A binder for this site on a GIY-YIG domain-containing protein from Bacillota had to cover hydrophobic side chains set among charged ones, many of them on loops whose backbone also offered hydrogen bonds. Every structure and effect on binding described here was computed, and none was measured.

Target sequence: MRNTNSSLKWLHKKTNIFLDERIEDTNHPIRGIYGIFIKDENKKDKNERCVYVGRSKSIYGRMFESNKGHVAMMREKKHFIPELNEASDDENIKVFIKILEEVRLEFDNYYKDMQRLASAEIYYINKYQSINQCLNQVPEGTNTTKEDWESMKYKNYNQ

Starting minibinder, 92 residues: MTKEEKIQLLKELFSLVIRFINLDVDNLKEEPKETRKQVKNKVEEVAKELKEEKEFTDKLQKIITDDINKKEMAKIGQLVYRKIKKFKKELQ

In silico complex, binder last:
């Protein structure tokens, strides 16, 4: 584990990248679904727009893990979403990284809990695509809906 | 193939690129070699179906190799992302 409190303060002072404060709390790591949003103050429509939905066992880790994390890739202008690379050079483009849903481990079966995480990711990808955002992703999780997955966890307890 | 179908094909390629980039970060239990092959196969499908986009497809085919790394794969992602946006603007 890296010491990340000073890194987060540095990020807020040096970049246009803002994280949900619960992500910044390394004492309470968050497993779940996150969204990456852009607000471009150069445009007439200054509303936030979701450009990426992801899942992670540790949202903090996904942002900052070495040179492969979202934040490192944005700062090096090597992120696979090119709009995120523009924020590092333009103070009028702000990036917000938000927790969409915390998905805690509930089963000792790895595949069941990974399925919960993947199903939640699909839900949010579909949600933002229904409002013309997050348009470049294809939902890749399971065919199991969030509702179906949640109902299945009670069956495991009763067996 | 319609413009909408071409956009869907490009989205499928983009999703495979994302899968490769996320393999070891998201603890996905997939082999990197298999995912590289899936991306390569999809690039060839894109090159076949989008012949008219020669500059774009030539760039993709030059970057994709059997041992492509995440930085190079991210370049494929950027090219595909921009092409999808361009096609969506043309449908407006």
């Amino acid at each position: 584990m890296r010491n990340t409190n000073s890194s987060l303060k540095w990020l807020h002072k040096k970049t246009n990248i803002f994280l949900d404060e619960r992500i910044e709390d390394t004492n309470h790591p968050i497993r779940g679904i996150y969204g990456i949003f852009i607000k471009d103050e150069n445009k007439k429509d200054k509303n936030e727009r979701c450009v990426y939905v992801g899942r992670s066992k540790s949202i903090y880790g996904r942002m900052f893990e070495s040179n492969k994390g979202h934040v490192a890739m944005m700062r090096e202008k090597k992120h696979f979403i090119p709009e995120l690379n523009e924020a590092s050079d333009d103070e009028n483009i702000k990036v917000f990284i938000k927790i969409l849903e915390e998905v805690r481990l509930e089963f000792d079966n790895y595949y069941k809990d990974m399925q919960r995480l993947a199903s939640a990711e699909i839900y949010y990808i579909n949600k933002y695509q229904s409002i013309n955002q997050c348009l470049n992703q294809v939902p890749e999780g399971t065919n199991t809906t969030k509702e179906d997955w949640e109902s299945m966890k009670y069956k495991n307890y009763n067996q | 193939m319609t413009k909408e179908e071409k956009i869907q094909l490009l989205k499928e390629l983009f999703s495979l690129v994302i899968r490769f980039i996320n393999l070891d970060v998201d603890n996905l239990k997939e082999e990197p070699k298999e995912t590289r092959k899936q991306v390569k196969n999809k690039v060839e499908e894109v090159a076949k179906e989008l012949k008219e986009e020669k500059e774009f497809t030539d760039k993709l085919q030059k970057i994709i190799t059997d041992d492509i790394n995440k930085k190079e794969m991210a370049k494929i992602g950027q090219l595909v992302y921009r092409k999808i946006k361009k096609f969506k603007k043309e449908l407006q």

The binder made contact mainly through its first and fourth helices. Both met the target's Phe80 and Asn136, with the first also reaching Tyr52 and Arg62, and the fourth running from Lys68 to Glu83. Each round tested replacements in the working design, the best so far.

## Round 1: Leu16 and Asp26

The binder's first helix received histidine in place of Leu16 and serine in place of Asp26. Leu16 had no lasting target contact, and Asp26 only grazed the target's Arg55, Ser56 and Met114. The verdict on the pair was greatly reduced predicted binding, and both were dropped. The variant could not be placed reliably. The sparse original contacts did not explain this, though losing leucine may have weakened the binder's fold.

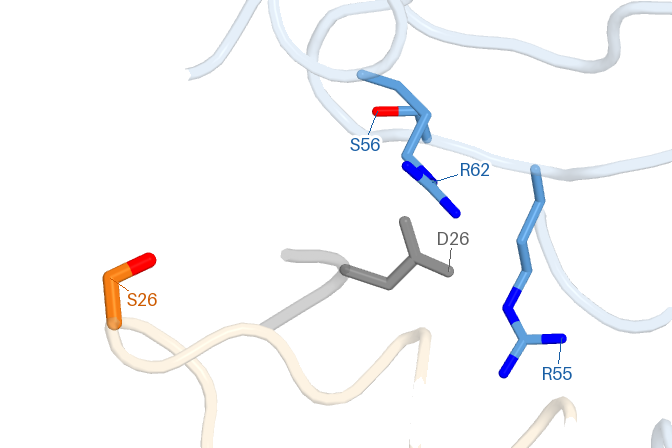
Serine (orange) in place of Asp26 (gray), overlaid on the earlier pose near target Arg55, Ser56 and Arg62 (blue). Dashes in these pictures mark polar contacts in a single prediction; only those that persist from model to model count as bonds in the text.

## Round 2: Phe14 and Ile18

Methionine went in place of Phe14 and leucine in place of Ile18. Both first-helix residues had rested against the target's Phe80, with Phe14 also meeting its Asn136 and Ile18 its Tyr52. With these replacements, the modelled association seemed to deteriorate sharply, and neither was kept. No dependable pose emerged. Since both newcomers were hydrophobic, shape probably mattered at one or both positions.

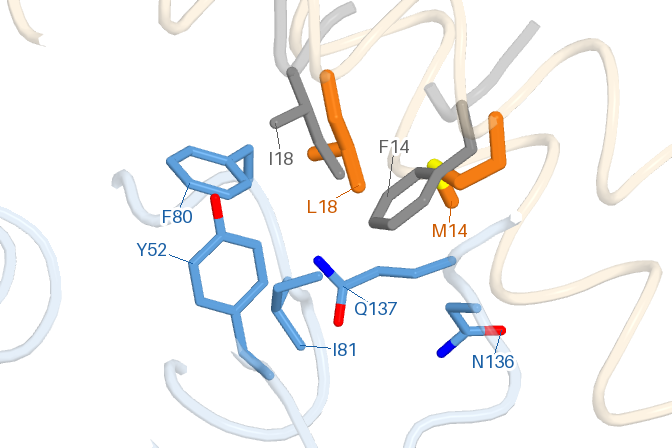
Methionine in place of Phe14 and leucine in place of Ile18, beside target Tyr52, Phe80 and Asn136.

## Round 3: Lys70

The fourth helix took phenylalanine in place of Lys70, which had lain against the target's Lys68, positive charge beside positive charge. This variant was predicted to be far better able to bind, and it became the working design. Phe70 nestled against target Lys68 and Met73, while binder Gln78 gained a backbone hydrogen bond with target Phe80. The ring probably both relieved repulsion and covered the nonpolar parts of its neighbours.

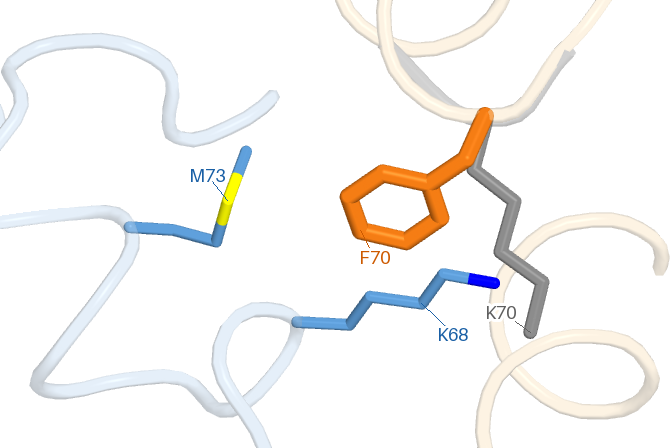
Phenylalanine in place of Lys70 beside target Lys68 and Met73, with the earlier binder overlaid on the new pose.

## Round 4: Lys88

Methionine was tried in place of Lys88, a fourth-helix residue touching the target's Leu135. The computed verdict was essentially unchanged binding, so lysine stayed. Methionine touched the same leucine, suggesting that lysine's carbon chain already supplied comparable packing.

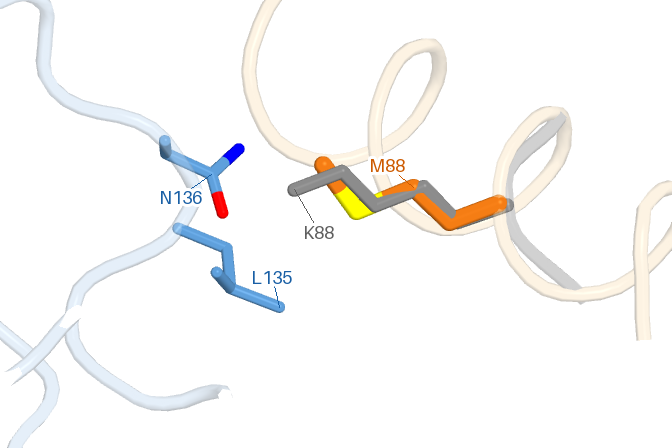
Methionine in place of Lys88, near target Leu135 and Asn136.

## Round 5: Glu12 and Asn22

The first helix received methionine in place of both Glu12, which had no regular target partner, and Asn22, which hydrogen-bonded to target Arg62. With the two methionines, the predicted association seemed to deteriorate severely, and they were discarded. The binder had no well-defined placement. Removing a polar partner from arginine could have been costly, but that effect could not be separated from the loss of Glu12.

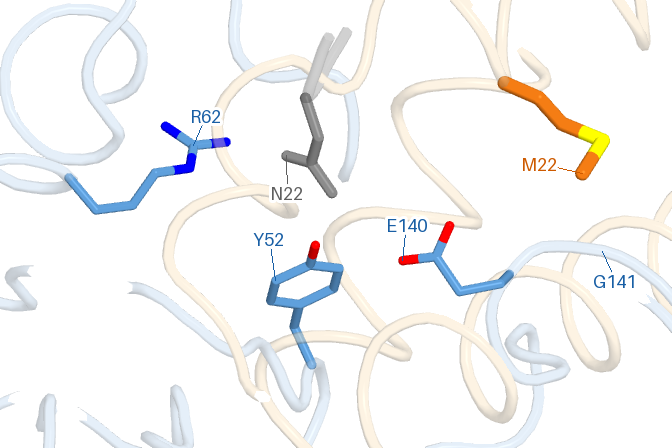
Methionine in place of Asn22, overlaid on the earlier pose near target Tyr52, Arg62 and Glu140.

## Round 6: Arg19 and Lys85

Asparagine went in place of Arg19, which brushed target Glu140 and Gly141 from the first helix, and arginine in place of Lys85, which formed a salt bridge from the fourth helix to target Glu83, close to target Arg49. The variant was expected to be much less able to bind and was set aside. Arg85 kept the bridge, while Asn19 only grazed target Arg55. Lost charge near Glu140 or asparagine's poor fit to helices may have contributed, but the contacts gave no clear answer.

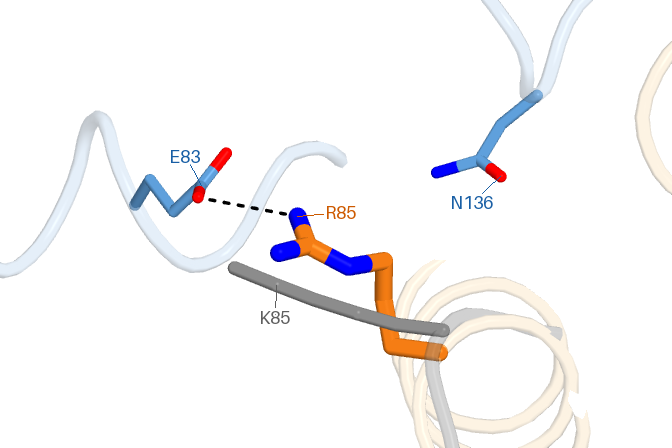
Arginine in place of Lys85, near target Glu83 and Asn136.

## Round 7: Glu12

Threonine was tested alone in place of the binder's Glu12, which made no consistent target contact. The verdict was a large fall in predicted binding, and glutamate stayed. No reliable complex was obtained, and direct contacts offered no explanation. Branched threonine can destabilize helices, but helix-friendly methionine had also accompanied a large loss, so glutamate's charge may have mattered.

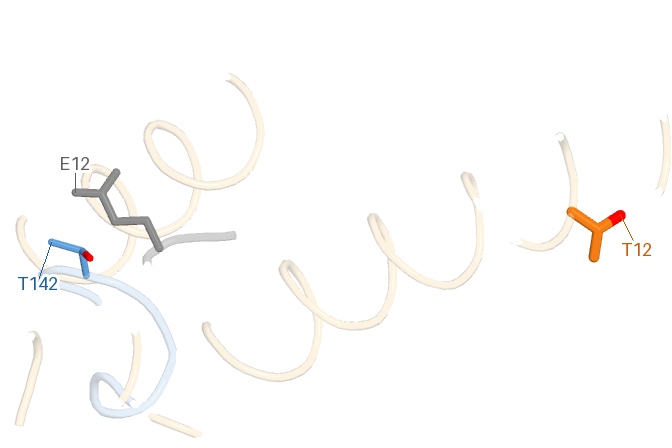
Threonine in place of Glu12, overlaid on the earlier pose near target Thr142.

## Round 8: Lys11 and Val25

The first helix took serine in place of Lys11 and tyrosine in place of Val25. Lys11 had hydrogen-bonded to the target's Leu135 backbone and touched its Asn136, while Val25 lay against its Arg62 and Lys68. With this pair, the modelled association seemed to hold, and the working design was retained. Tyr25 kept valine's contacts and added hydrogen bonds to target Ser66 and the backbone of Glu65 and Gly69, but Ser11 scarcely reached the target. Gains and losses may have cancelled.

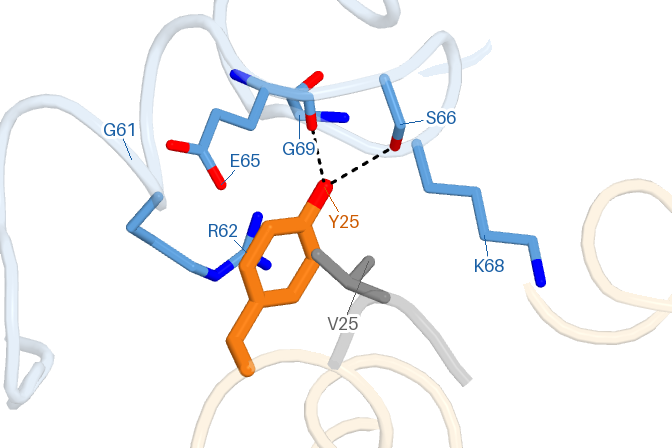
Tyrosine in place of Val25 near target Arg62, Glu65, Ser66, Lys68 and Gly69, with the earlier binder overlaid on the new pose.

## Round 9: Phe14

Glutamine went in place of the binder's Phe14, whose ring sat against target Phe80 and Asn136. The replacement was predicted to leave the binder far less able to bind and was rejected. Its position on the target became uncertain. Together with round 2, this suggested that the patch favored a broad aromatic ring over a flexible chain.

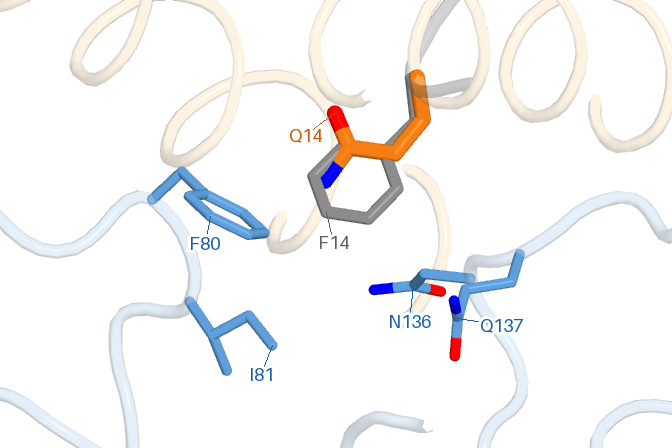
Glutamine in place of Phe14, near target Phe80, Ile81 and Asn136.

## Round 10: Lys11 and Arg82

The binder received arginine in place of Lys11, the partner of target Leu135 and Asn136, and isoleucine in place of Arg82, which leaned on target Pro82 from the fourth helix. The computed verdict was about the same binding, and neither was adopted. Arg11 hydrogen-bonded to the target backbone at Leu135 and Gln137 and touched Val138, while Ile82 still met Pro82. Each apparently did much the same job as its predecessor.

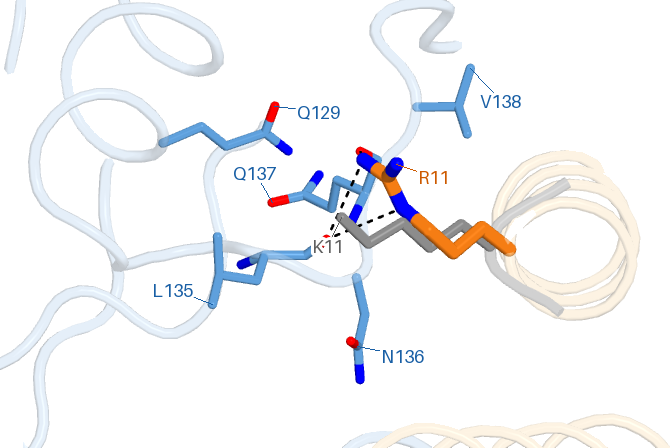
Arginine in place of Lys11, beside target Leu135, Asn136, Gln137 and Val138.

## Round 11: Ser15 and Lys71

Arginine went in place of Ser15 on the first helix and glutamate in place of Lys71 on the fourth. Ser15 had touched target Val138 and hydrogen-bonded to its backbone, while Lys71 sat near the similarly charged target Lys78. With these replacements, the predicted association seemed to improve, and both were carried forward. Glu71 formed a salt bridge with Lys78, despite lying near target Glu76, whereas Arg15 only skimmed target Val138 and Glu140. Turning repulsion into attraction was a plausible reason, although neither replacement was tested alone.

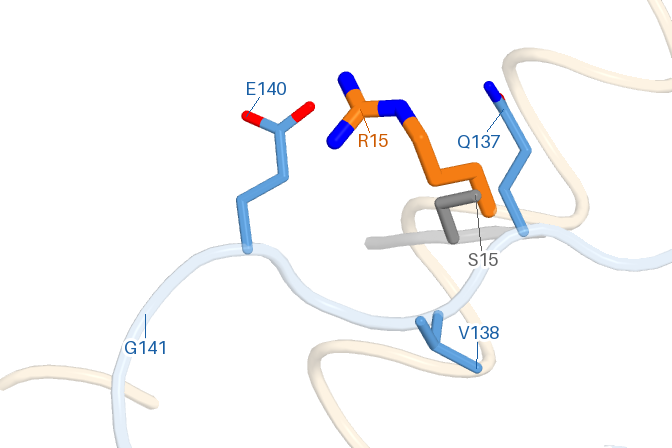
Arginine in place of Ser15, near target Val138 and Glu140.

## Round 12: Arg15 and Lys88

The binder took lysine in place of Arg15 and arginine in place of Lys88. The old residues had made only glancing contact, Arg15 with target Val138 and Glu140, and Lys88 with target Leu135. This variant was expected to be better able to bind and became the working design. Lys15 settled against Val138, while Arg88 lay on Leu135 and hydrogen-bonded to its backbone and to target Asn136. The pair probably gripped this loop more closely, with the share of each unknown.

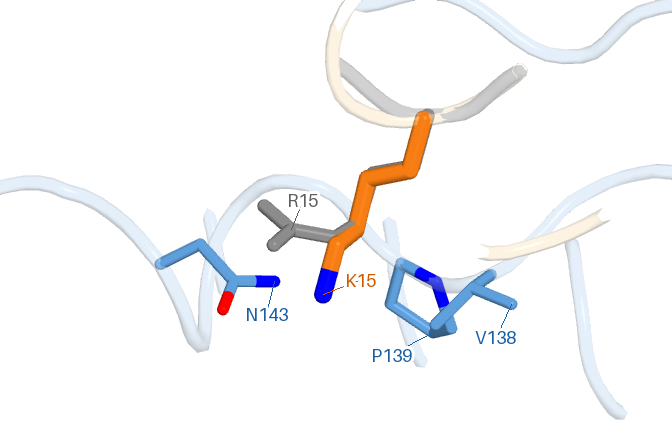
Lysine in place of Arg15 near target Val138, Pro139 and Asn143, with the earlier binder overlaid on the new pose.

## Round 13: Ile18

Methionine was tried in place of the binder's Ile18, which contacted the target's Tyr52 and Phe80. The verdict was reduced predicted binding, so isoleucine stayed. Met18 kept both contacts and also reached target Gln137, so no lost partner explained the decline. The stiffer, branched isoleucine may have fitted the rings better.

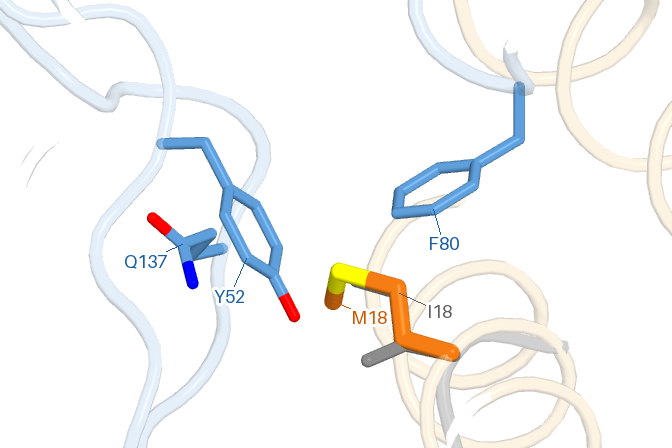
Methionine in place of Ile18, beside target Tyr52, Phe80 and Gln137.

## Round 14: Ile18 and Leu23

Methionine in place of Ile18, against target Tyr52 and Phe80, was combined with valine in place of Leu23, a first-helix residue without persistent target contact. With both, the modelled association seemed to deteriorate greatly, and they were dropped. Met18 still met the two rings and Val23 stayed off the interface, but the binder shifted. The loss exceeded that from methionine alone, suggesting that valine disturbed the helix or its packing.

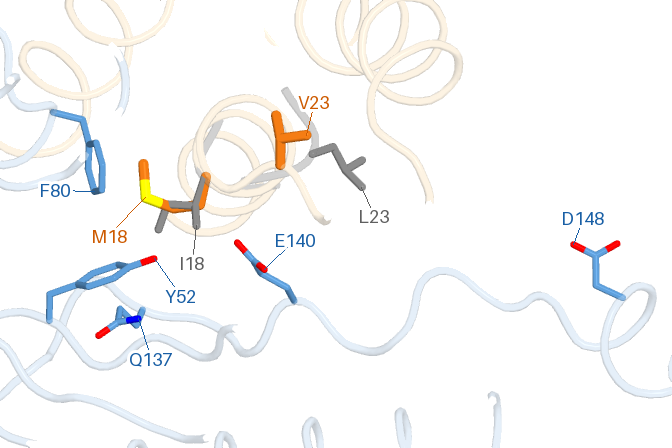
Methionine in place of Ile18 and valine in place of Leu23, with target Tyr52, Phe80, Gln137 and Glu140.

## Round 15: Asn22 and Arg88

The binder received glutamate in place of Asn22, then hydrogen-bonded to target Tyr52 and Arg62, and lysine in place of Arg88, which held target Leu135 and Asn136. The variant was predicted to be about as able to bind and was not adopted. Glu22 kept the Tyr52 bond and formed a salt bridge with Arg62, while Lys88 bonded only to Asn136. The pose also moved, separating binder Lys11 from target Val138 and binder Val25 from target Lys68. The new bridge may have offset these losses.

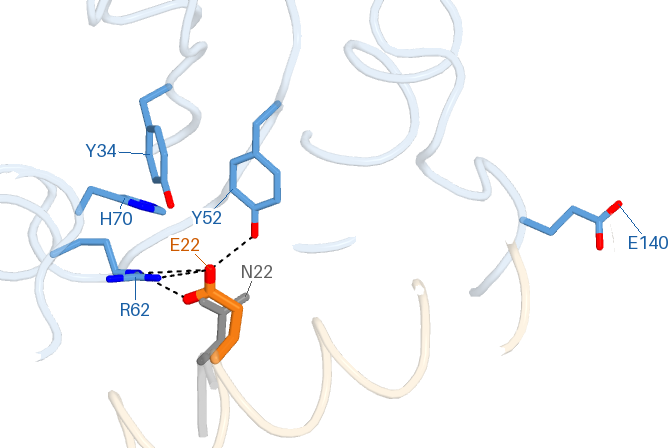
Glutamate in place of Asn22, near target Tyr52 and Arg62.

## What the target wanted

The best design came from round 12 and was predicted to bind far better than the start, with a confidently modelled interface. It carried lysine in place of Ser15, phenylalanine in place of Lys70, glutamate in place of Lys71 and arginine in place of Lys88.

Final sequence: MTKEEKIQLLKELFKLVIRFINLDVDNLKEEPKETRKQVKNKVEEVAKELKEEKEFTDKLQKIITDDINFEEMAKIGQLVYRKIKKFRKELQ

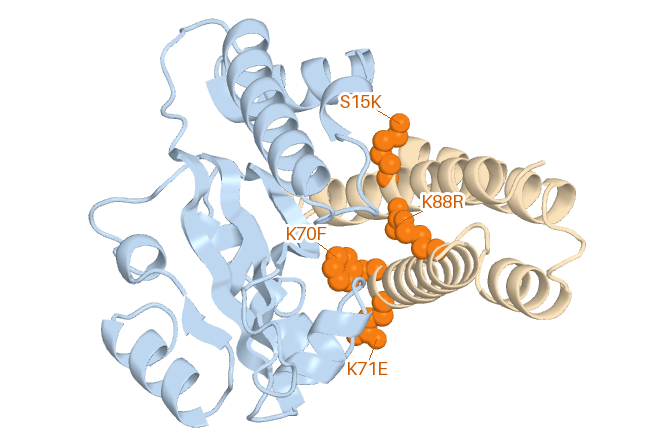
The final complex, with the target pale blue, the binder pale orange and side chains that differ from the start as orange spheres.

The predictions favored a hydrophobic centre of binder Phe14, Ile18, Ile21 and Ala74 around target Phe80, with an aromatic ring at 14 and isoleucine at 18. The clearest gain came from phenylalanine at binder position 70, against target Lys68 and Met73. Paired replacements supported an acid at 71 facing target Lys78, and lysine at 15 with arginine at 88 along the target loop from Leu135 to Val138. The best design also kept polar partners for the target's charges: Asn22 for Arg62, Asp24 for Lys68, and Tyr81 and Lys85 for Glu83.

The predictions argued against positive charge beside the target's Lys68 and probably its Lys78, and against flexible substitutes at binder positions 14 and 18. They also favored keeping the binder's Glu12 and probably Leu23, although neither steadily touched the target, and extra contacts alone did not assure better predicted binding.